Interviewer: The surface this nanobody covers is a patch made mostly of loops on zebrafish WD repeat domain-containing protein 83 (wdr83). Both chains are numbered sequentially, without an antibody scheme.

The target sequence is: MAFPQPRPQAPQLPQHLWRTVDCQQGAVRAVRFNADGNYLLTCGSDKSLKLWSVSRGTLLKTYSGHGYEVLDADGSYDNSQLCSCSSDKTVILWDVASGQVTRKLRGHAGKVNCVQFNEEATVMLSGSIDGTVRCWDTRSRRMEPIQILDESQDGISSLKVSEHELLTGSVDGRVRRYDLRMGQLQVDYIGSPITCVCFSRDGQCTLSSSLDSTVRLLDKSTGEMLGEYSGHVNKGYKLDCCLTDKDTHVLSCSEDGHVYYWDLVEGSLTLKLPVGKAVVQSLSFHPTEPRLLTSMEGRVQVWGAEPEDAAENES

The starting binder is: QVQLVETGGGLVQPGGSLRLSCTASGFTFSEYWMNWVRQAPGKGLEWLSGISYSGGSTSYADSVKGRFTISRDNAKNTLYLQMNSLQPDDTAVYFCARSEWYGDSHLGYFDYWGQGTQVTVSS

The two are predicted to dock like this:
């Protein structure tokens, strides 16, 4: 039988290294695209948050104000504000342009693992090892949360907001989805400490990673497991997972220095991307293009679907 | 400055029970996973059990599952191991160990260890 022609690589997967950035922030605990994908945020164990240009690979601004490691960050849709959270138990709202702290919000009783704006950037949501999610009004001078969600039986590891829904992952082995308009809660029991959660791009599925080295895709409305992805190593770190820009593949960080790609539908391993020889701690997928950020120790790398020389030469 | 001190070891007859304690100081106890590890005479280290920040998750090695129970009291900065149905091959030095994020037997992720307490199971 003749070999088939090389496929034109129907899935455009980021596997070509475009850029390496040495962030000089100690370990980079989280790396995040901003809403339009033109900028990236790096959360340093040295207590700093940094904003970078993705295309140029250059540092734009450093945000200093946390007393311990920065664990997560998010940018507002209009690029005017940042939020961050830290082992210092605070959430900070920053003005992007000035670099100044707009508000430093206290109240969590433990490290704050995750933070995100809602779509309109009128609310920040934060999740802590104290087992609470706290909702903060970005426009008010009040220092109190407008809502506290305390359903979890242990720490919150990850949260994501989509429209009027909040998805949380807890160390208690449960994924929780809150309908913030209707006040309803759906709980899916995974059975192992959750490290990351996200929605599918079409909003019909949820994805979770857990310390049993397994990523799971669930139907949002029924809670049925649609897919299960394994072979990577996730046993002792809060590692990220995500879906590609078009929901074709599932990705996970791994403690073995790779990013794993699985076909969403078939569940088969498509690519085992070698990032390095240490734990790949964090990843972020571009909102609309096949572009990936990875962090490993103090280094962030930008990956594209084509060699960078080919992309640059189009002009 | 980080200290972990184990107590509660001793001599016990086969089939007996002991409760080990580990008192923590020099750090915020509730911000870490805690673990029990043992070392039998002439053997390597064996991870036994781990517990999450407030106890929402626990895990056990197969060798002790069903006989040992890990717990913690964050108000007292104390980790516990209840050991039931002890057998002579449970004879070891028992250590408590701290980790930032751990639910499995990767011993290299423990950044601070106690000095250990001796448990001897003998008639």
């Amino acid at each position: 039988m003749a070999f088939p022609q090389p496929r034109p690589q129907a899935p455009q997967l980021p596997q070509h290294l475009w850029r390496t950035v040495d962030c000089q922030q100690g370990a980079v605990r989280a790396v995040r695209f901003n809403a339009d994908g033109n900028y990236l945020l790096t959360c340093g164990s040295d207590k700093s948050l940094k904003l970078w240009s993705v295309s140029r690979g250059t540092l734009l601004k450093t945000y200093s104000g946390h007393g311990y490691e920065v664990l997560d960050a998010d940018g507002s849709y209009d690029n005017s504000q940042l939020c961050s959270c830290s082992s210092d138990k605070t959430v900070i709202l920053w003005d992007v342009a000035s670099g100044q702290v707009t508000r430093k919000l206290r109240g969590h009783a433990g490290k704050v693992n995750c933070v995100q704006f809602n779509e309109e950037a009128t609310v920040m949501l934060s999740g802590s090892i104290d087992g609470t999610v706290r909702c903060w009004d970005t426009r008010s001078r009040r220092m109190e949360p407008i809502q506290i969600l305390d359903e979890s039986q242990d720490g919150i590891s990850s949260l994501k907001v989509s429209e009027h829904e909040l998805l949380t992952g807890s160390v208690d082995g449960r994924v929780r989805r809150y309908d913030l308009r209707m006040g309803q809660l759906q709980v899916d029991y995974i059975g192992s400490p959750i490290t990351c959660v996200c929605f599918s791009r079409d909003g019909q599925c949820t994805l979770s990673s857990s310390l049993d080295s397994t990523v799971r895709l669930l139907d949002k409305s029924t809670g049925e497991m649609l897919g299960e992805y394994s072979g990577h190593v996730n046993k002792g770190y809060k590692l990220d997972c995500c879906l590609t820009d078009k929901d074709t593949h599932v990705l996970s960080c791994s403690e073995d220095g790779h990013v794993y790609y699985w076909d969403l539908v078939e569940g088969s391993l498509t690519l085992k991307l070698p990032v390095g020889k240490a734990v790949v701690q964090s990843l972020s997928f571009h909102p609309t293009e096949p572009r990936l950020l990875t962090s490993m120790e103090g280094r962030v790398q930008v990956w594209g679907a084509e060699p960078e020389d080919a992309a640059e030469n189009e002009s | 400055q980080v200290q972990l001190v184990e107590t509660g070891g001793g001599l016990v007859q086969p089939g007996g029970s002991l409760r080990l304690s580990c008192t923590a100081s020099g750090f915020t106890f509730s911000e870490y996973w805690m673990n029990w590890v043992r070392q039998a005479p002439g053997k390597g280290l064996e991870w036994l059990s781990g517990i999450s920040y407030s106890g929402g998750s626990t895990s056990y090695a197969d060798s002790v599952k069903g006989r040992f129970t890990i717990s913690r009291d964050n108000a007292k900065n104390t980790l516990y191991l209840q050991m039931n149905s002890l057998q002579p091959d449970d004879t070891a030095v028992y250590f408590c160990a701290r980790s930032e994020w751990y639910g499995d037997s990767h011993l290299g992720y423990f950044d601070y260890w106690g000095q250990g307490t001796q448990v001897t199971v003998s008639s």

How do they meet?

Designer: The structures are models, so every effect on binding is a prediction, not a measurement. In the binder's CDR1, E31 forms a salt bridge with target K89, and W33 rests on V171 and P193. CDR2 hydrogen-bonds to target D154, with its Y53 against I129, D154 and V171. In CDR3, E100 pairs with target K111, while W101 lies among S157, V171, L211 and G236 through K238.

Interviewer: What happens with the binder mutations E31T/Y53T/W101I?

Designer: Predicted affinity is far lower. No reliable pose emerges, so the new contacts are unknown. Replacing the aromatic rings with small branched side chains plausibly removes too much packing surface, but the mutations cannot be separated. The starting binder remains the working design.

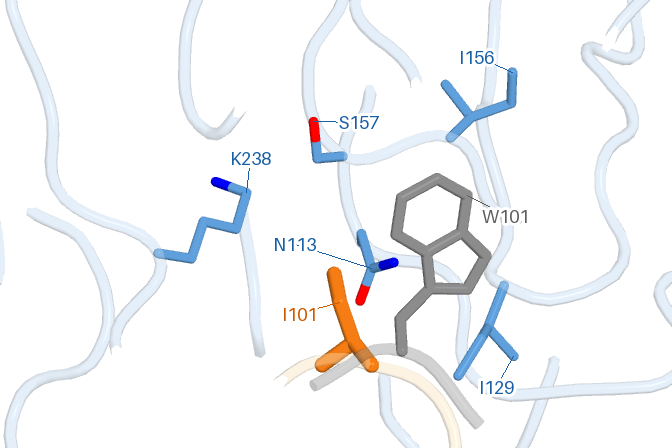
W101I near target I129, S157 and K238, with the old binder laid onto the new pose (old side chain gray, new orange, target residues blue). In every panel, a dashed line is a polar contact in that particular model; the description keeps to bonds found in a majority of the models.

Interviewer: And Y32W/S57F?

Designer: This variant is predicted to be advantageous and becomes the working design. Binder S57 only grazes the target, whereas F57 lies against target S192 and P193. W32, like Y32, makes no lasting contact, and binder D104 leaves target K235. Aromatic rings pack well on proline, which suggests F57 as the cause without isolating it.

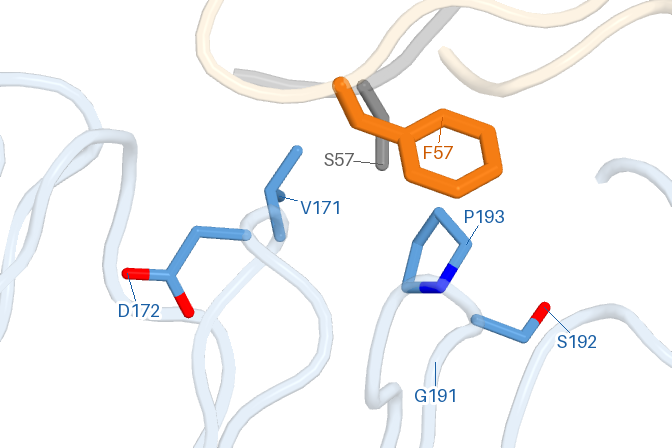
S57F beside target V171, S192 and P193.

Interviewer: What about S30R/S54G?

Designer: It is predicted to destabilize the complex. Binder R30 gains hydrogen bonds to the backbone of target I129 and D130. G54 keeps its backbone bond to target D154 but lacks the serine's side-chain bonds to Q153 and D154. In this setting, the lost hydroxyl may outweigh what arginine adds.

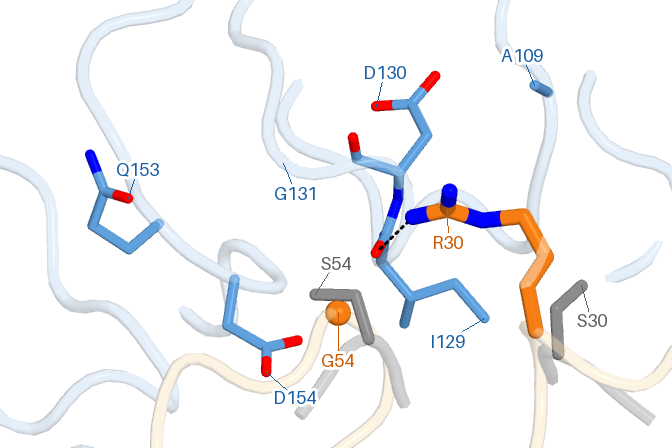
S30R/S54G with target I129, D130, Q153 and D154.

Interviewer: How does E31T/Y102E fare?

Designer: Predicted affinity is lower. Binder T31 still touches target I129 but cannot form the salt bridge to K89. Binder Y102 rests on target L211, which E102 only brushes. A salt bridge gained between binder D104 and target K235 apparently does not compensate, though neither mutation can be blamed alone.

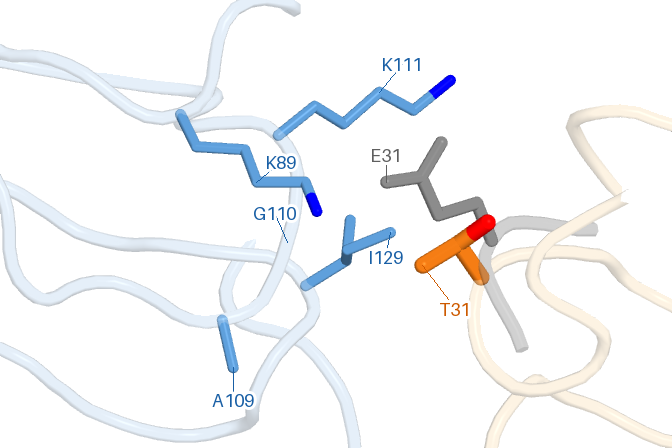
E31T near target K89, A109 and I129.

Interviewer: What does E31T/G56T/D104E do?

Designer: It is predicted to stabilize the complex slightly, and all three mutations carry forward. Binder T56 keeps glycine's backbone bond to target D154, adds a side-chain bond, and nestles against Q153, D154 and D172. Meanwhile, binder S54 gives up its side-chain bonds, T31 again forfeits the K89 bridge, and position 104 stays free of steady contact. Threonine's hydroxyl and methyl at 56 may narrowly repay those losses.

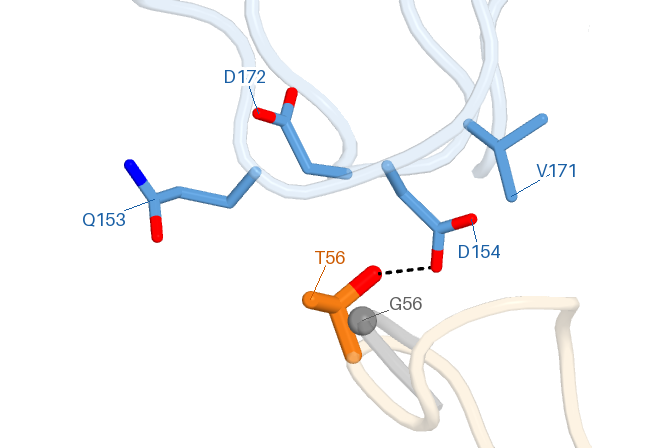
G56T among target Q153, D154 and D172.

Interviewer: And W32Y/W101D/G103W?

Designer: That is predicted to be severely damaging. Binder D101 pairs with target K111 but abandons the tryptophan's packing on V171, L211 and G236 through K238. Binder W103 takes over much of that surface, though not V171, and position 32 remains off the interface. A ring supplied from 103 appears to be a poor substitute.

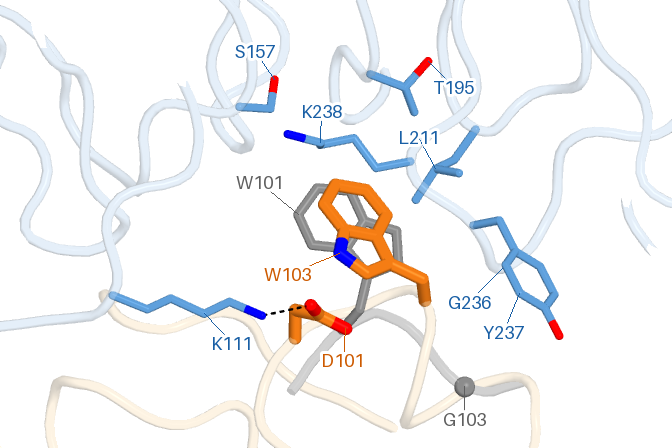
W101D/G103W with target K111, L211, Y237 and K238.

Interviewer: What comes of G55N/F57K/E100Q?

Designer: Predicted affinity is much lower, with no dependable pose. The variant removes the binder ring that meets target P193 and the negative charge that pairs with K111, while adding a side chain near D154. Any of these could matter.

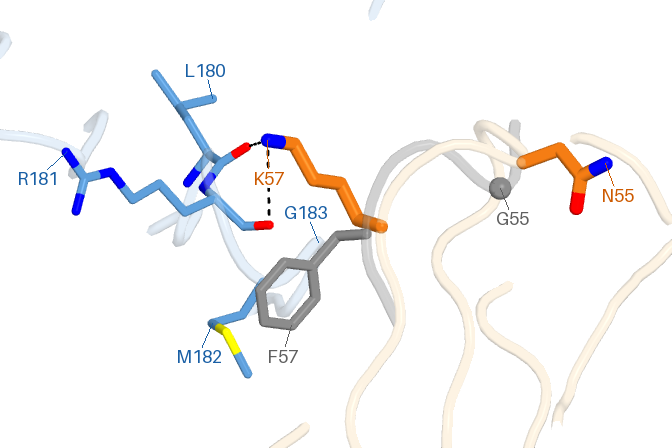
G55N/F57K with target L180, R181, M182 and G183, the old binder laid onto the new pose.

Interviewer: How about S54G/G103W/S105M/H106F?

Designer: The combination is predicted to be damaging. Binder H106 lies against target G236 and Y237, whereas F106 has no steady partner. Binder W103 reaches Y237, M105 stays unengaged, and G54 keeps only the backbone bond to D154. Binder W33 also leaves target V171, and W101 leaves L211, so disturbed packing may be the cost.

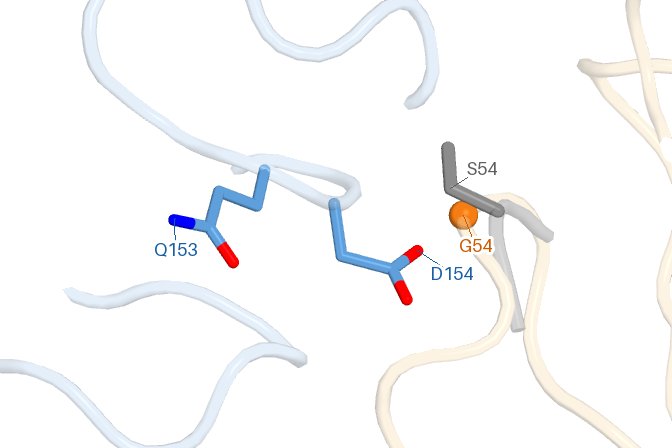
S54G beside target Q153 and D154.

Interviewer: And Y53S/S59Y/G103W/S105M?

Designer: These mutations are predicted to destabilize the complex greatly, and the pose is too uncertain to read. Of the replaced binder residues, only Y53 has steady contacts, spanning target I129, D154, G155 and V171. Serine cannot cover that area, making it a reasonable but unproven suspect.

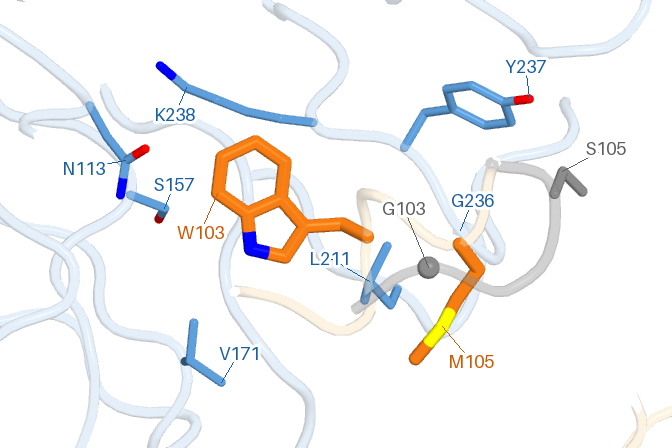
G103W/S105M near target L211, G236 and Y237, with the old binder laid onto the new pose.

Interviewer: What happens with S30R/S54G/Y102E?

Designer: Predicted affinity is higher, and this becomes the working design. Binder E102 lies against target L211 and G236, where tyrosine meets L211 and K235. R30 only skims target A109 and D130, but neighboring T31 gains packing on A109 and G110. G54 retains its backbone bond to target D154, and binder Y53 gains one.

Interviewer: Why do these mutations fare differently than before?

Designer: Perhaps because the background differs. With T56 present, S54 has already lost its side-chain bonds, so glycine may cost less. The contacts do not establish which mutation brings the gain.

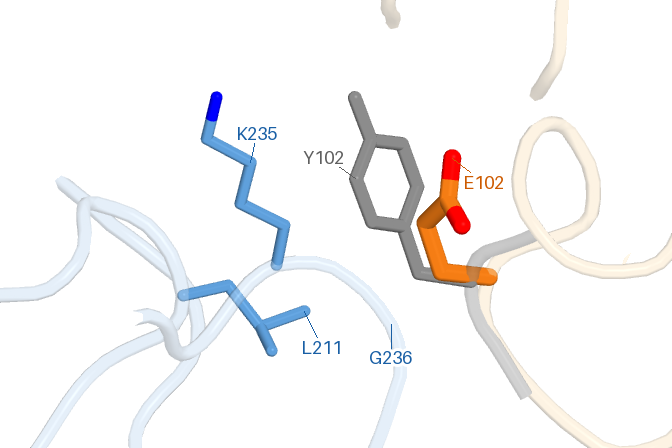
Y102E beside target L211, K235 and G236.

Interviewer: What does E100D do alone?

Designer: It is predicted to be tolerated, with essentially no change. Aspartate keeps both the packing and the salt bridge with target K111, suggesting that either acid is long enough. The working design keeps E100.

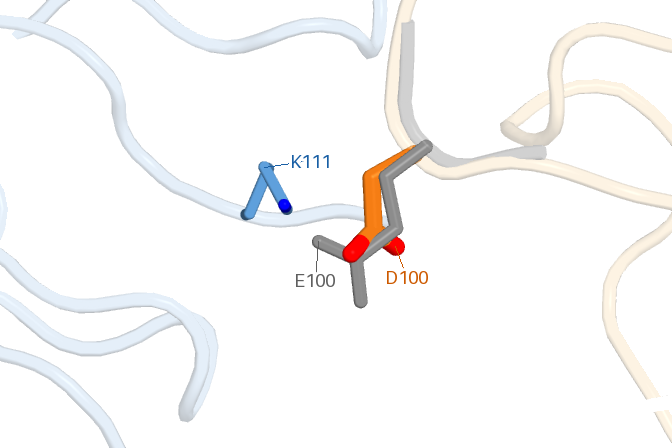
E100D beside target K111.

Interviewer: And S105L?

Designer: Predicted affinity is lower. Serine hardly reaches target K235 and G236, while leucine settles against G236 and Y237. However, binder W101 loses Y237, W33 loses V171, and T31 loses A109. The larger side chain seems to gain its contacts at the expense of existing ones.

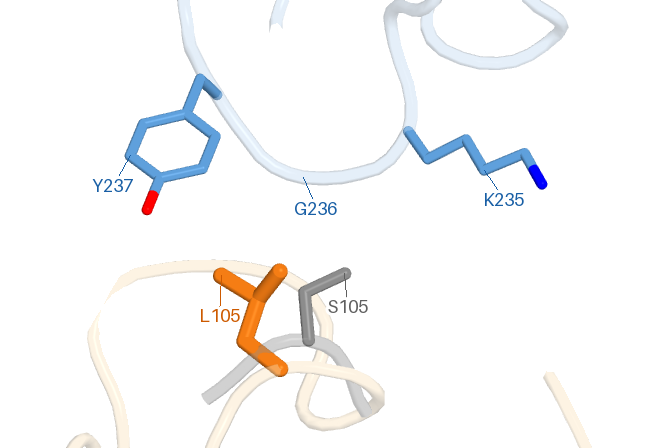
S105L near target K235, G236 and Y237.

Interviewer: What about G103W by itself?

Designer: It is predicted to destabilize the complex. Unlike glycine, the tryptophan reaches target G236 and Y237, and new hydrogen bonds appear elsewhere. Yet binder W101 comes off V171, and T56 loses its packing on D154. Bulk here may shift the binder, or the loop may need glycine's flexibility.

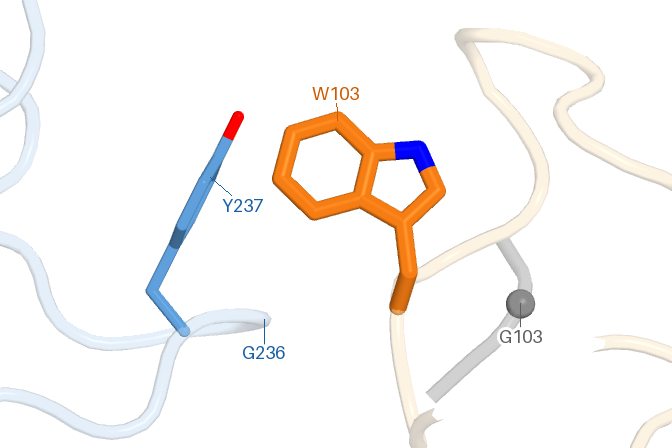
G103W beside target G236 and Y237.

Interviewer: How does T28I/W101D fare?

Designer: It is predicted to be damaging. Binder position 28 remains marginal. D101 trades the ring's broad packing for a salt bridge with target K111, while binder E100 loses its own bridge to that lysine. The acids probably compete, leaving little to offset the missing ring.

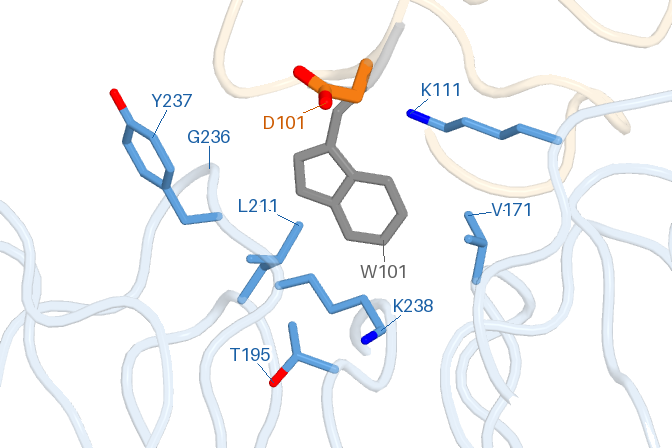
W101D with target K111, V171, L211 and Y237.

Interviewer: And S105M/L107S/Y109S?

Designer: Predicted affinity is lower. None of these binder positions has a firm contact before or after, so their own contacts do not explain it. Binder W101 gains target T195 but loses V171 and Y237, which hints at an indirect change in CDR3 shape.

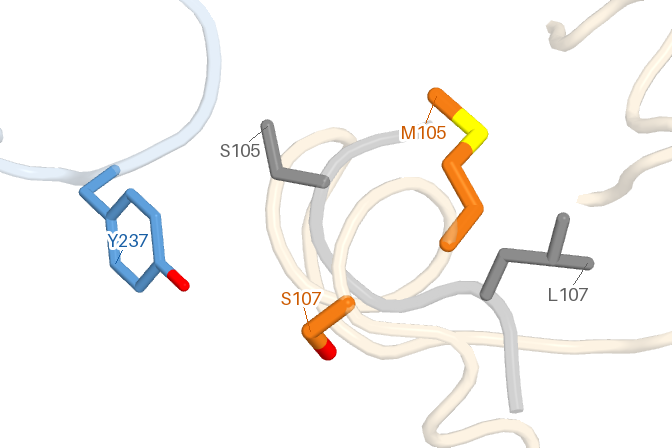
S105M/L107S near target Y237, with the old binder laid onto the new pose.

Interviewer: Which design is best overall?

Designer: The working design carrying S30R/E31T/Y32W/S54G/G56T/S57F/Y102E/D104E, whose predicted affinity is far higher than the starting binder's and whose interface is confidently modeled.

Its sequence is: QVQLVETGGGLVQPGGSLRLSCTASGFTFRTWWMNWVRQAPGKGLEWLSGISYGGTFTSYADSVKGRFTISRDNAKNTLYLQMNSLQPDDTAVYFCARSEWEGESHLGYFDYWGQGTQVTVSS

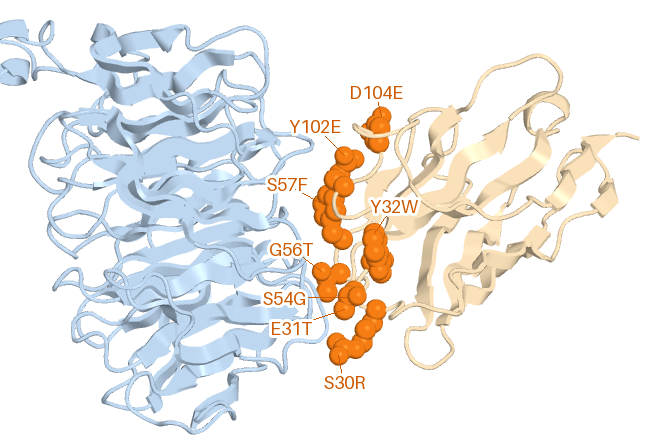
The whole final complex, target pale blue and binder pale orange, with side chains that differ from the start as orange spheres.

Interviewer: So what does this target want from a binder?

Designer: The predictions favor aromatic packing beside a polar anchor. Binder W101 covers target V171, L211, Y237 and K238, Y53 covers I129 and V171, W33 also meets V171, and F57 rests on P193. Every variant replacing W101, Y53 or F57 fares worse, although each carries other mutations too.

Around target D154, they favor small CDR2 residues offering backbone hydrogen bonds, with hydroxyls at binder 52 and 56. Target K111 is suited by either acid at binder 100. At the edges, binder T31 meets target A109, G110 and I129, while E102 and H106 cover L211, G236 and Y237, though the value of T31 and E102 seems to depend on context.

They disfavor trading W101 for a charge, adding bulk at binder 103 or 105, and accepting new contacts that displace the existing packing on target V171.